User: The target is the head-to-tail stopper.

Target sequence: MIHIPFTGNLAAQRRITTVHRIDVTEHGADPGADARVQLKDTDSNGVLLCDIRLAPKESRHIAFSPPLYFPAGVYLQVSAGTVRGSVTGE

Starting minibinder: QSEEEFYANELGDYIDAYFLLKKMGGVTKRVLRNFQQQLLERLAESGIDVRLLVVFAEDDKTIRGYLQVKKEKADESLKILKELVEEELAKQ

Predicted structure:
């Protein structure tokens, strides 16, 4: 299992093709704002497999069963708001 | 012939709606992108806040997905999902 922290877009992780878990928190200045995090295959134009919306100051801890498969490596895009988190996969 | 399955579970104030479209004619990246975009657009048009959406090809003939919405939006969300699924299967 590889654990990759992020505070913004995460460049393609070609070594991670299977994502087991994502942990993410909306981390903007008080009182926070809506945030959106997307997991895509390869790059920002890749197939979108997971789309997560966060309320202000919300934390999400999501385990995927079955794990999500990204043939060319997982790419993470913060498309709105400010977040912190980690992606766990192999 | 194409087949479809829907399941729903409660998670506190939310409903997880699981869906599976089987025996499709061919699941391309364009088909997946279009399906997800259409689903999000229709849910947004109805004022439904989507907490989580996962859509992926389980294989070249199968789309699997999960959708989390608030309980009070569950019936409308499932209706929208089923309508979109029927439209996609009709293209087969």
């Amino acid at each position: 299992m590889i654990h990759i922290p992020f505070t913004g877009n995460l460049a393609a992780q070609r070594r991670i093709t299977t994502v087991h878990r994502i942990d993410v928190t909306e981390h903007g200045a008080d009182p926070g704002a809506d945030a959106r995090v997307q997991l895509k295959d390869t790059d920002s134009n890749g197939v979108l497999l997971c789309d997560i919306r966060l309320a202000p100051k919300e934390s999400r801890h999501i385990a995927f069963s079955p794990p999500l498969y990204f043939p060319a490596g997982v790419y993470l895009q913060v498309s709105a708001g400010t977040v912190r988190g980690s992606v766990t996969g192999e | 012939q194409s087949e479809e399955e829907f399941y729903a579970n409660e998670l506190g104030d939310y409903i997880d709606a699981y869906f599976l479209l089987k025996k499709m004619g061919g699941v391309t990246k364009r088909v997946l992108r279009n399906f997800q975009q259409q689903l999000l657009e229709r849910l947004a048009e109805s004022g439904i806040d989507v907490r989580l959406l996962v859509v992926f090809a389980e294989d070249d003939k199968t789309i699997r997905g999960y959708l989390q919405v608030k309980k009070e939006k569950a019936d409308e969300s499932l209706k929208i999902l089923k309508e979109l699924v029927e439209e996609e299967l009709a293209k087969q």

Expert: All structures and binding effects here are predicted from computer-generated interfaces, not measured.

User: The first trial changes binder phenylalanine 56 to glutamine, in strand 3. The starting design has no reliable pose to read contacts from. Does this enhance binding?

Expert: Yes, it enhances predicted binding, and this design becomes the incumbent. Gln56 rests against target Leu49 and Leu68 and hydrogen-bonds to the backbone of Tyr69. Its amide, which phenylalanine lacks, may help anchor the strand.

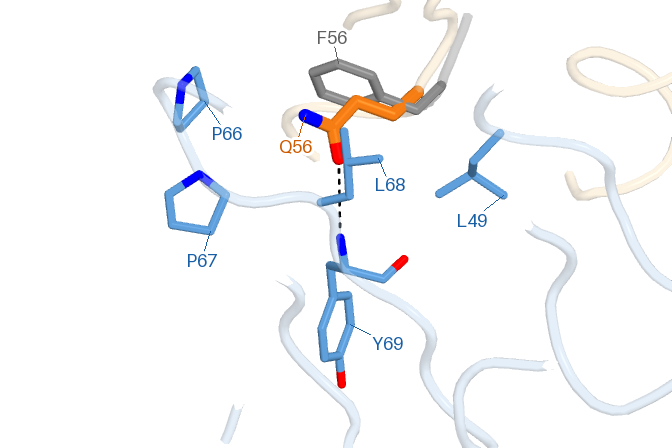
Phenylalanine 56 to glutamine near target Leu49, Leu68 and Tyr69, with the old side chain gray, the new one orange and target residues blue. Throughout, dashed lines are the polar contacts of just the one model drawn; the text follows the consensus of the predictions, so the two can differ.

User: Binder Val54, in strand 3, touches target Cys50 and Phe64. Which way does valine 54 to isoleucine shift affinity?

Expert: Downward; predicted affinity drops sharply, and no dependable pose remains. The site may be too snug for an extra carbon. Val54 stays.

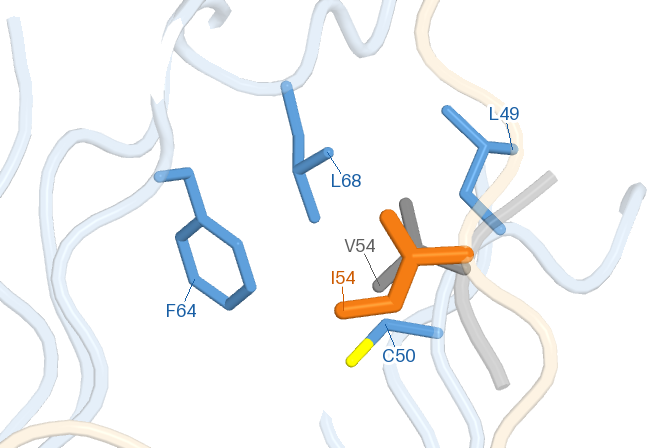
Valine 54 to isoleucine, overlaid on the earlier pose near target Cys50 and Phe64.

User: Binder Gln38, in helix 1, has no consistent target contact. Say what glutamine 38 to lysine does to the interaction.

Expert: Nothing notable; the modelled interaction holds. Lysine also makes no lasting contact, probably why its charge matters little. The incumbent stands.

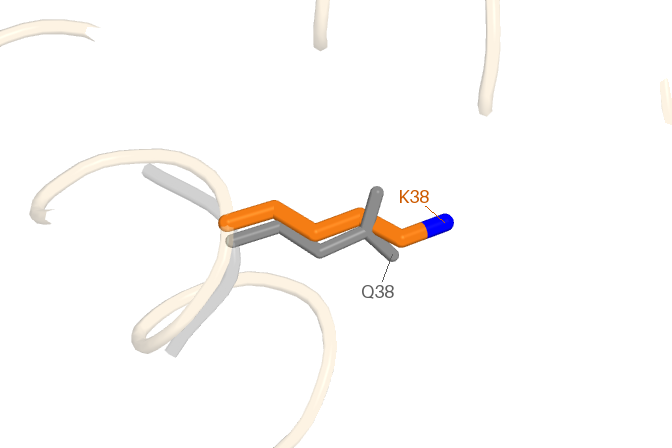
Glutamine 38 to lysine, with no target residue close enough to draw.

User: Binder Leu52, in strand 3, meets target Ile62. True or false: leucine 52 to valine would boost affinity.

Expert: False; computed affinity goes down, so Leu52 stays. Valine still reaches Ile62, but may fill the space less well.

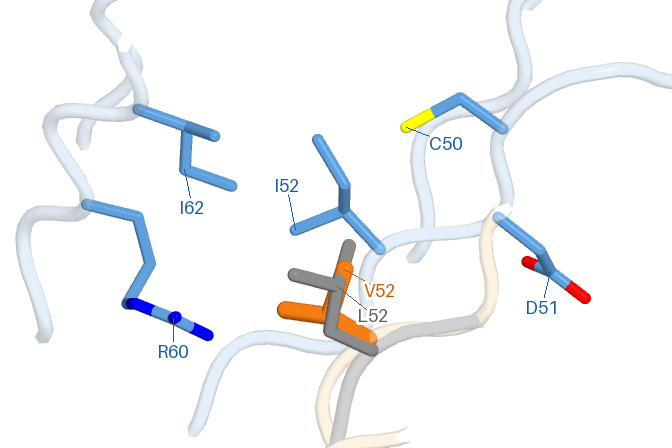
Leucine 52 to valine near target Ile52 and Ile62.

User: At that same contact with target Ile62, does leucine 52 to lysine enhance binding?

Expert: No, it greatly reduces predicted binding, and the pose becomes uncertain. A charge probably suits this nonpolar spot poorly. Leucine remains.

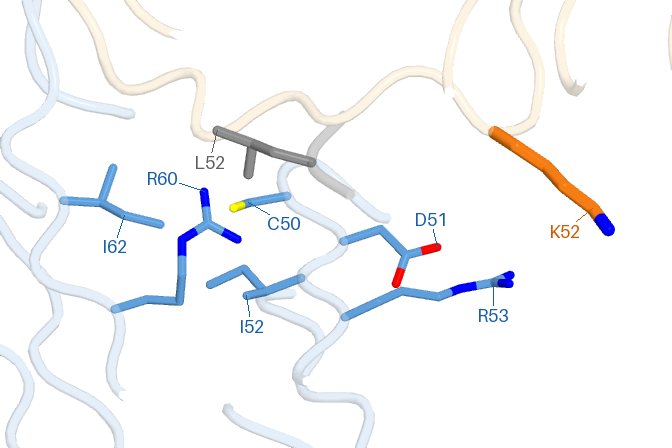
Leucine 52 to lysine, overlaid on the earlier pose near target Ile52, Arg60 and Ile62.

User: Binder Gln36, in helix 1, lies against target Leu48. Predict how glutamine 36 to arginine shifts affinity.

Expert: Downward; affinity is expected to fall steeply, with no trustworthy pose. A bulky, charged group may fit badly beside the target's leucine. The mutation is dropped.

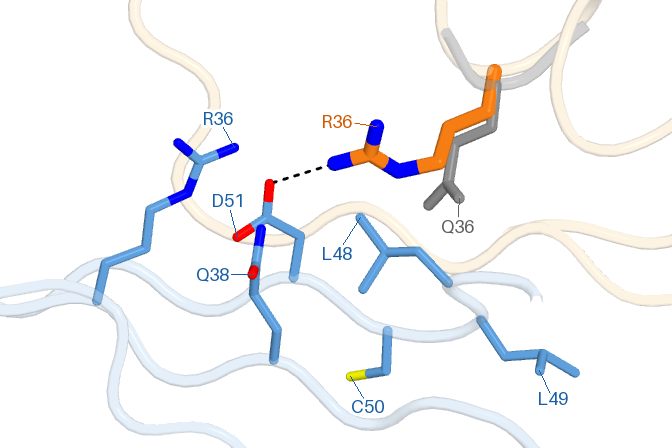
Glutamine 36 to arginine near target Arg36, Leu48 and Leu49.

User: Binder Gln68, in strand 4, hydrogen-bonds to target Arg60. What does glutamine 68 to tyrosine do?

Expert: It loosens the modelled interaction greatly, leaving the binder's placement unclear. A rigid ring probably cannot reproduce the flexible amide's hydrogen bond. Gln68 stays.

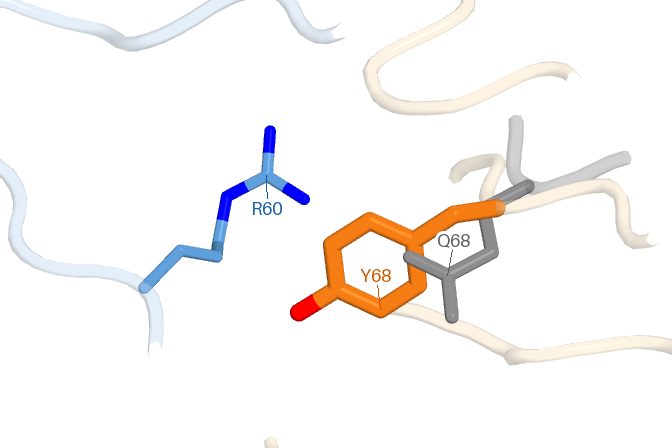
Glutamine 68 to tyrosine near target Arg60.

User: Binder Arg33, in helix 1, hydrogen-bonds to the backbone of target Asn45. True or false: arginine 33 to leucine would raise affinity.

Expert: False; predicted affinity goes far down, and no convincing pose emerges. Leucine's side chain cannot donate that bond, which likely tethers the helix to the target's loop. Arg33 is retained.

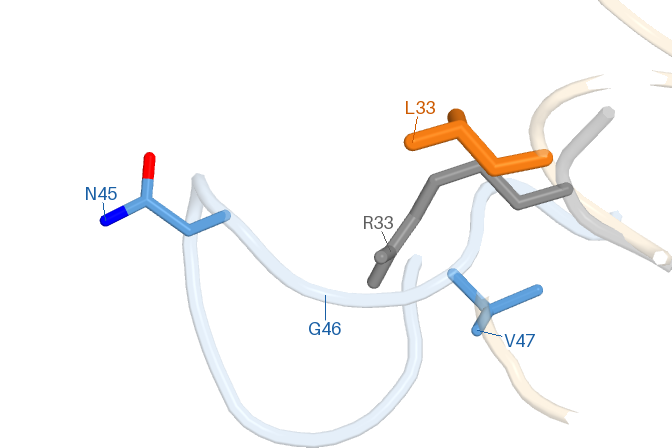
Arginine 33 to leucine near target Asn45, Gly46 and Val47.

User: Binder Lys29, in helix 1, touches target Val47. Does lysine 29 to methionine enhance binding?

Expert: Yes, predicted binding improves, making this the incumbent. Met29 contacts target Asp41, Val47 and Pro71, and binder Arg33 now meets Val47 too. Binder Gln56 loses its contact with target Leu49 and its bond to Tyr69. An uncharged chain plausibly suits the valine and proline well enough to compensate.

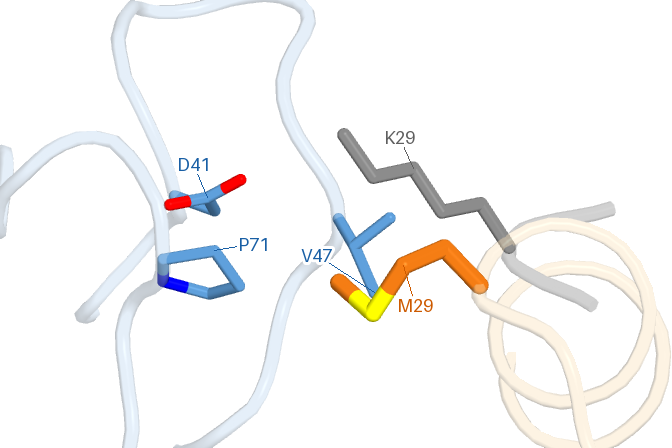
Lysine 29 to methionine near target Asp41, Val47 and Pro71.

User: Binder Asp49, in a loop, makes no persistent target contact. Which way does aspartate 49 to glutamate move affinity?

Expert: Downward; computed affinity drops sharply, so Asp49 stays. Glutamate also finds no stable partner, while binder Gln56 regains its bond to target Tyr69. The contacts do not explain the loss.

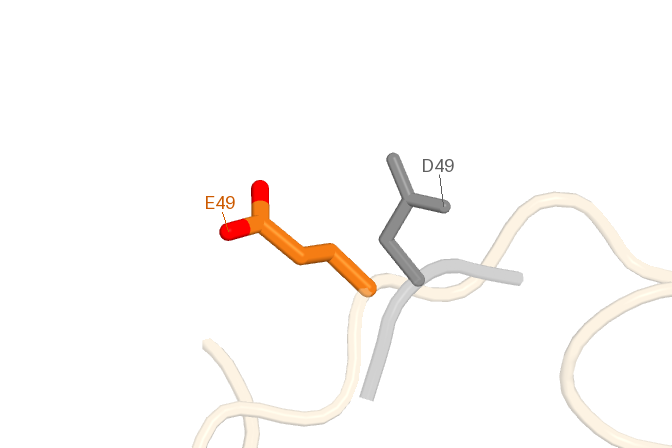
Aspartate 49 to glutamate, with no target residue close enough to draw.

User: Binder Arg51, in strand 3, pairs backbones with target Arg53, forms a salt bridge with Glu58 and lies against the like-charged Arg60. Say what arginine 51 to tyrosine does.

Expert: It greatly loosens the predicted interaction, and the pose is no longer reliable. Tyrosine could keep the backbone pairing, so losing the salt bridge is the likelier cause. Arg51 remains.

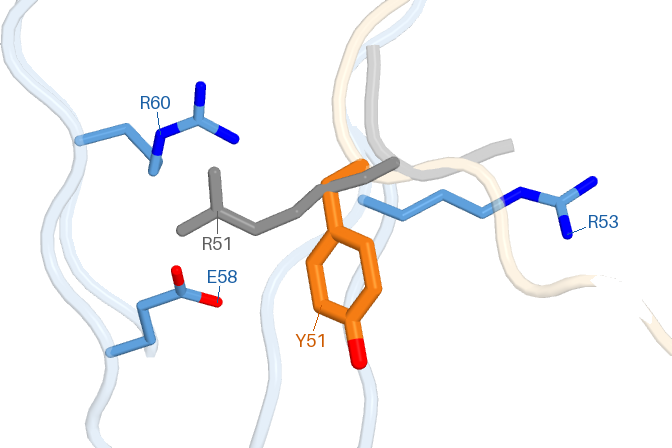
Arginine 51 to tyrosine near target Arg53, Glu58 and Arg60.

User: Binder Leu40, in helix 1, only grazes target Leu48 and Asp51. True or false: leucine 40 to arginine would boost affinity.

Expert: True, predicted affinity goes up, and the incumbent now carries Arg40. It lies along target Leu48 and forms a salt bridge with Asp51, which apparently outweighs repulsion from nearby target Arg36.

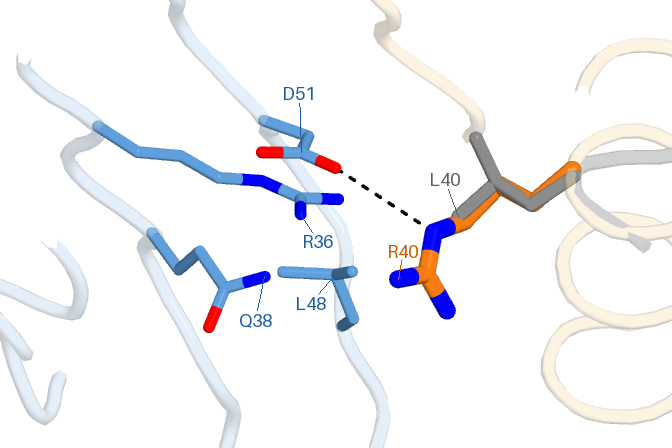
Leucine 40 to arginine near target Arg36, Leu48 and Asp51.

User: Binder Gln36 still sits against target Leu48. Does glutamine 36 to methionine enhance binding?

Expert: Yes, predicted binding improves greatly, and this becomes the incumbent. Met36 reaches both target Leu48 and Leu49, and binder Leu32 now meets that Leu49 too. Binder Gln56 trades a backbone hydrogen bond with target Pro67 for one with Tyr69. A flexible, nonpolar chain likely suits these leucines better than an amide.

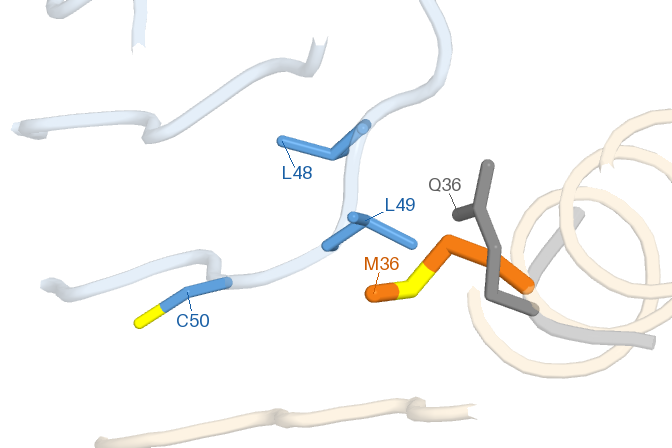
Glutamine 36 to methionine near target Leu48, Leu49 and Cys50.

User: In this incumbent, binder Asp49 leans on target Arg53 and forms a salt bridge with it. Predict how aspartate 49 to glutamate shifts affinity here.

Expert: Downward; affinity is expected to drop, so aspartate stays. Glutamate only brushes target Arg53, though binder Leu52 gains contact with target Ile62. The lost bridge may contribute, but glutamate also fares poorly in the earlier design without it, so the loop itself may prefer aspartate.

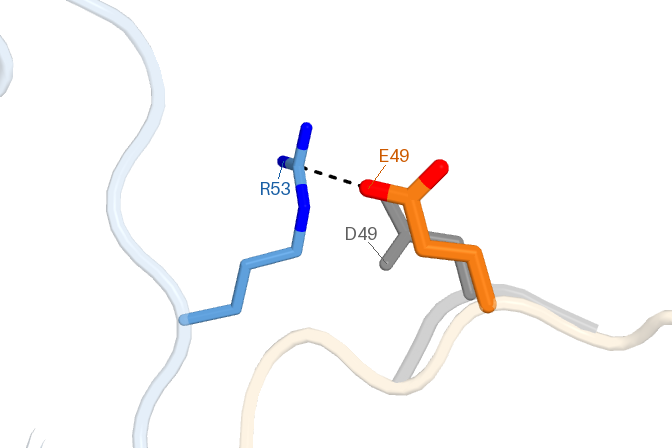
Aspartate 49 to glutamate near target Arg53.

User: Binder Met36 contacts target Leu48 and Leu49. What does methionine 36 to valine do to the interaction?

Expert: It loosens the modelled interaction, so Met36 stays. Valine just skims target Leu48. Binder Leu32, Arg51 and Val54 lose contacts with target Leu49, Arg60 and Cys50, respectively, while binder Leu52 gains target Ile52 and Ile62. Valine is nonpolar but probably too short.

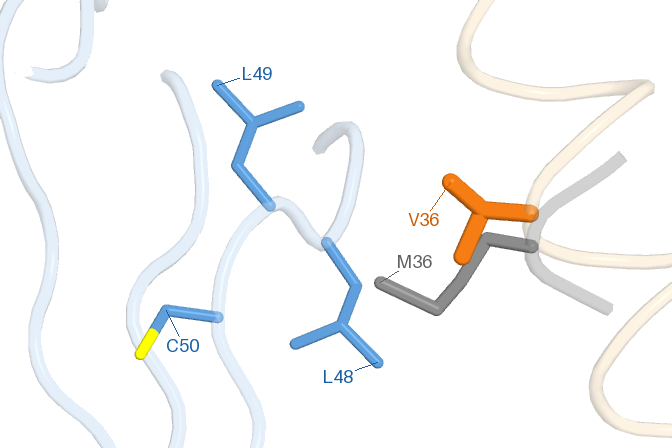
Methionine 36 to valine near target Leu48, Leu49 and Cys50.

User: Binder Leu52 now lightly touches target Cys50, Asp51, Ile52, Arg60 and Ile62. True or false: leucine 52 to arginine would raise affinity.

Expert: False; computed affinity falls steeply, without a credible pose. As with lysine, a positive charge near the target's isoleucines and Arg60 is probably costly. Leu52 is kept.

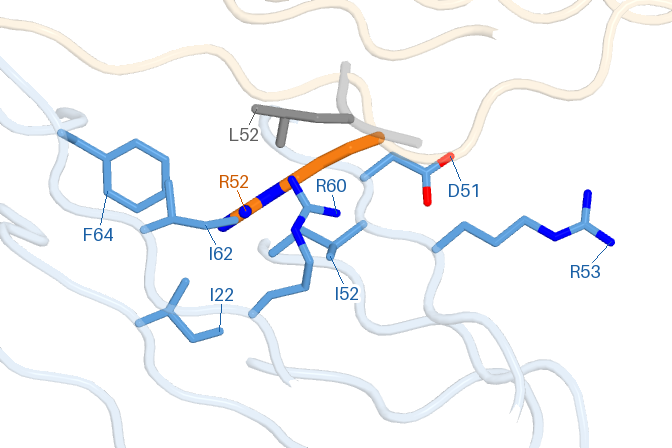
Leucine 52 to arginine, overlaid on the earlier pose near target Ile52, Arg60 and Ile62.

User: Back at binder Met36, against target Leu48 and Leu49, does methionine 36 to glutamate enhance binding?

Expert: No, it greatly reduces predicted binding and leaves the pose unresolved. With arginine's result, this suggests the leucine patch tolerates neither charge. Methionine remains.

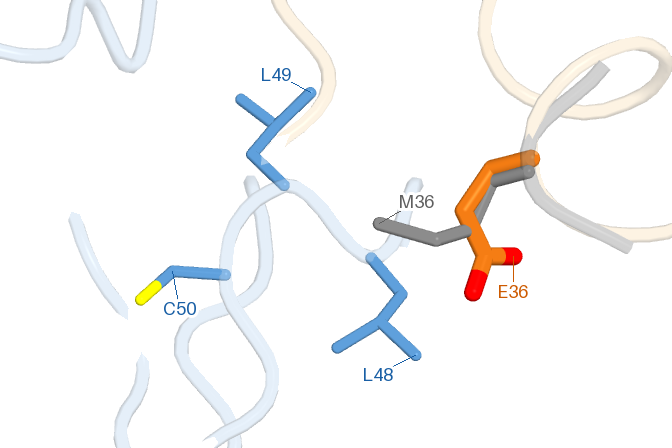
Methionine 36 to glutamate near target Leu48, Leu49 and Cys50.

User: Binder Gln56 touches target Leu68 and hydrogen-bonds to the backbone of Tyr69. Which way does glutamine 56 to valine shift affinity?

Expert: Downward; predicted affinity drops sharply, and the incumbent stands. Valine keeps the Leu68 contact, and binder Leu52 gains target Ile62, but the hydrogen bond disappears. Since phenylalanine also trails glutamine, nonpolar contact alone seems insufficient here.

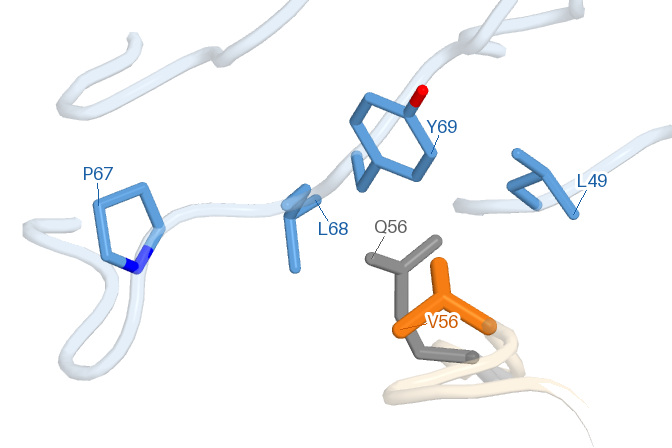
Glutamine 56 to valine near target Leu68 and Tyr69.

User: Which design is best overall, and what does this target want from a binder?

Expert: The best combines phenylalanine 56 to glutamine, lysine 29 to methionine, leucine 40 to arginine and glutamine 36 to methionine. It is predicted to bind far better than the start, with a confidently modelled interface.

Final sequence: QSEEEFYANELGDYIDAYFLLKKMGGVTMRVLRNFMQQLRERLAESGIDVRLLVVQAEDDKTIRGYLQVKKEKADESLKILKELVEEELAKQ

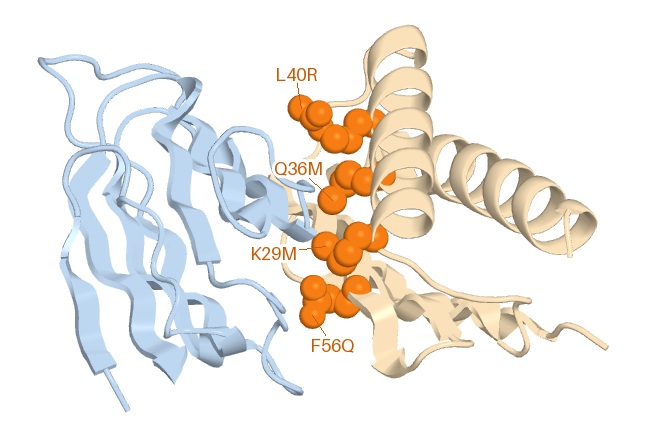
The whole final complex, with the target pale blue, the binder pale orange and side chains that differ from the start as orange spheres.

The predictions favor a binder strand paired with the target's, through backbone bonds from binder Arg51, Leu53 and Val55 to target Arg53, Asp51 and Leu49. Along it, they prefer nonpolar side chains of the right size: leucine at 52 and valine at 54. On the helix, they favor long, flexible, nonpolar chains, with Met29 by target Val47 and Pro71, and Met36 over target Leu48 and Leu49.

Around these, they favor polar side chains with specific partners. Binder Arg40, Asp49 and Arg51 form salt bridges with target Asp51, Arg53 and Glu58. Binder Arg33 and Gln56 bond to the target's backbone, and Gln68 to target Arg60.

They disfavor either charge at binder position 36, positive charge at 52, shortening either to valine, enlarging Val54, lengthening Asp49, and replacing the polar groups at 33, 51, 56 or 68 with aliphatic or aromatic ones.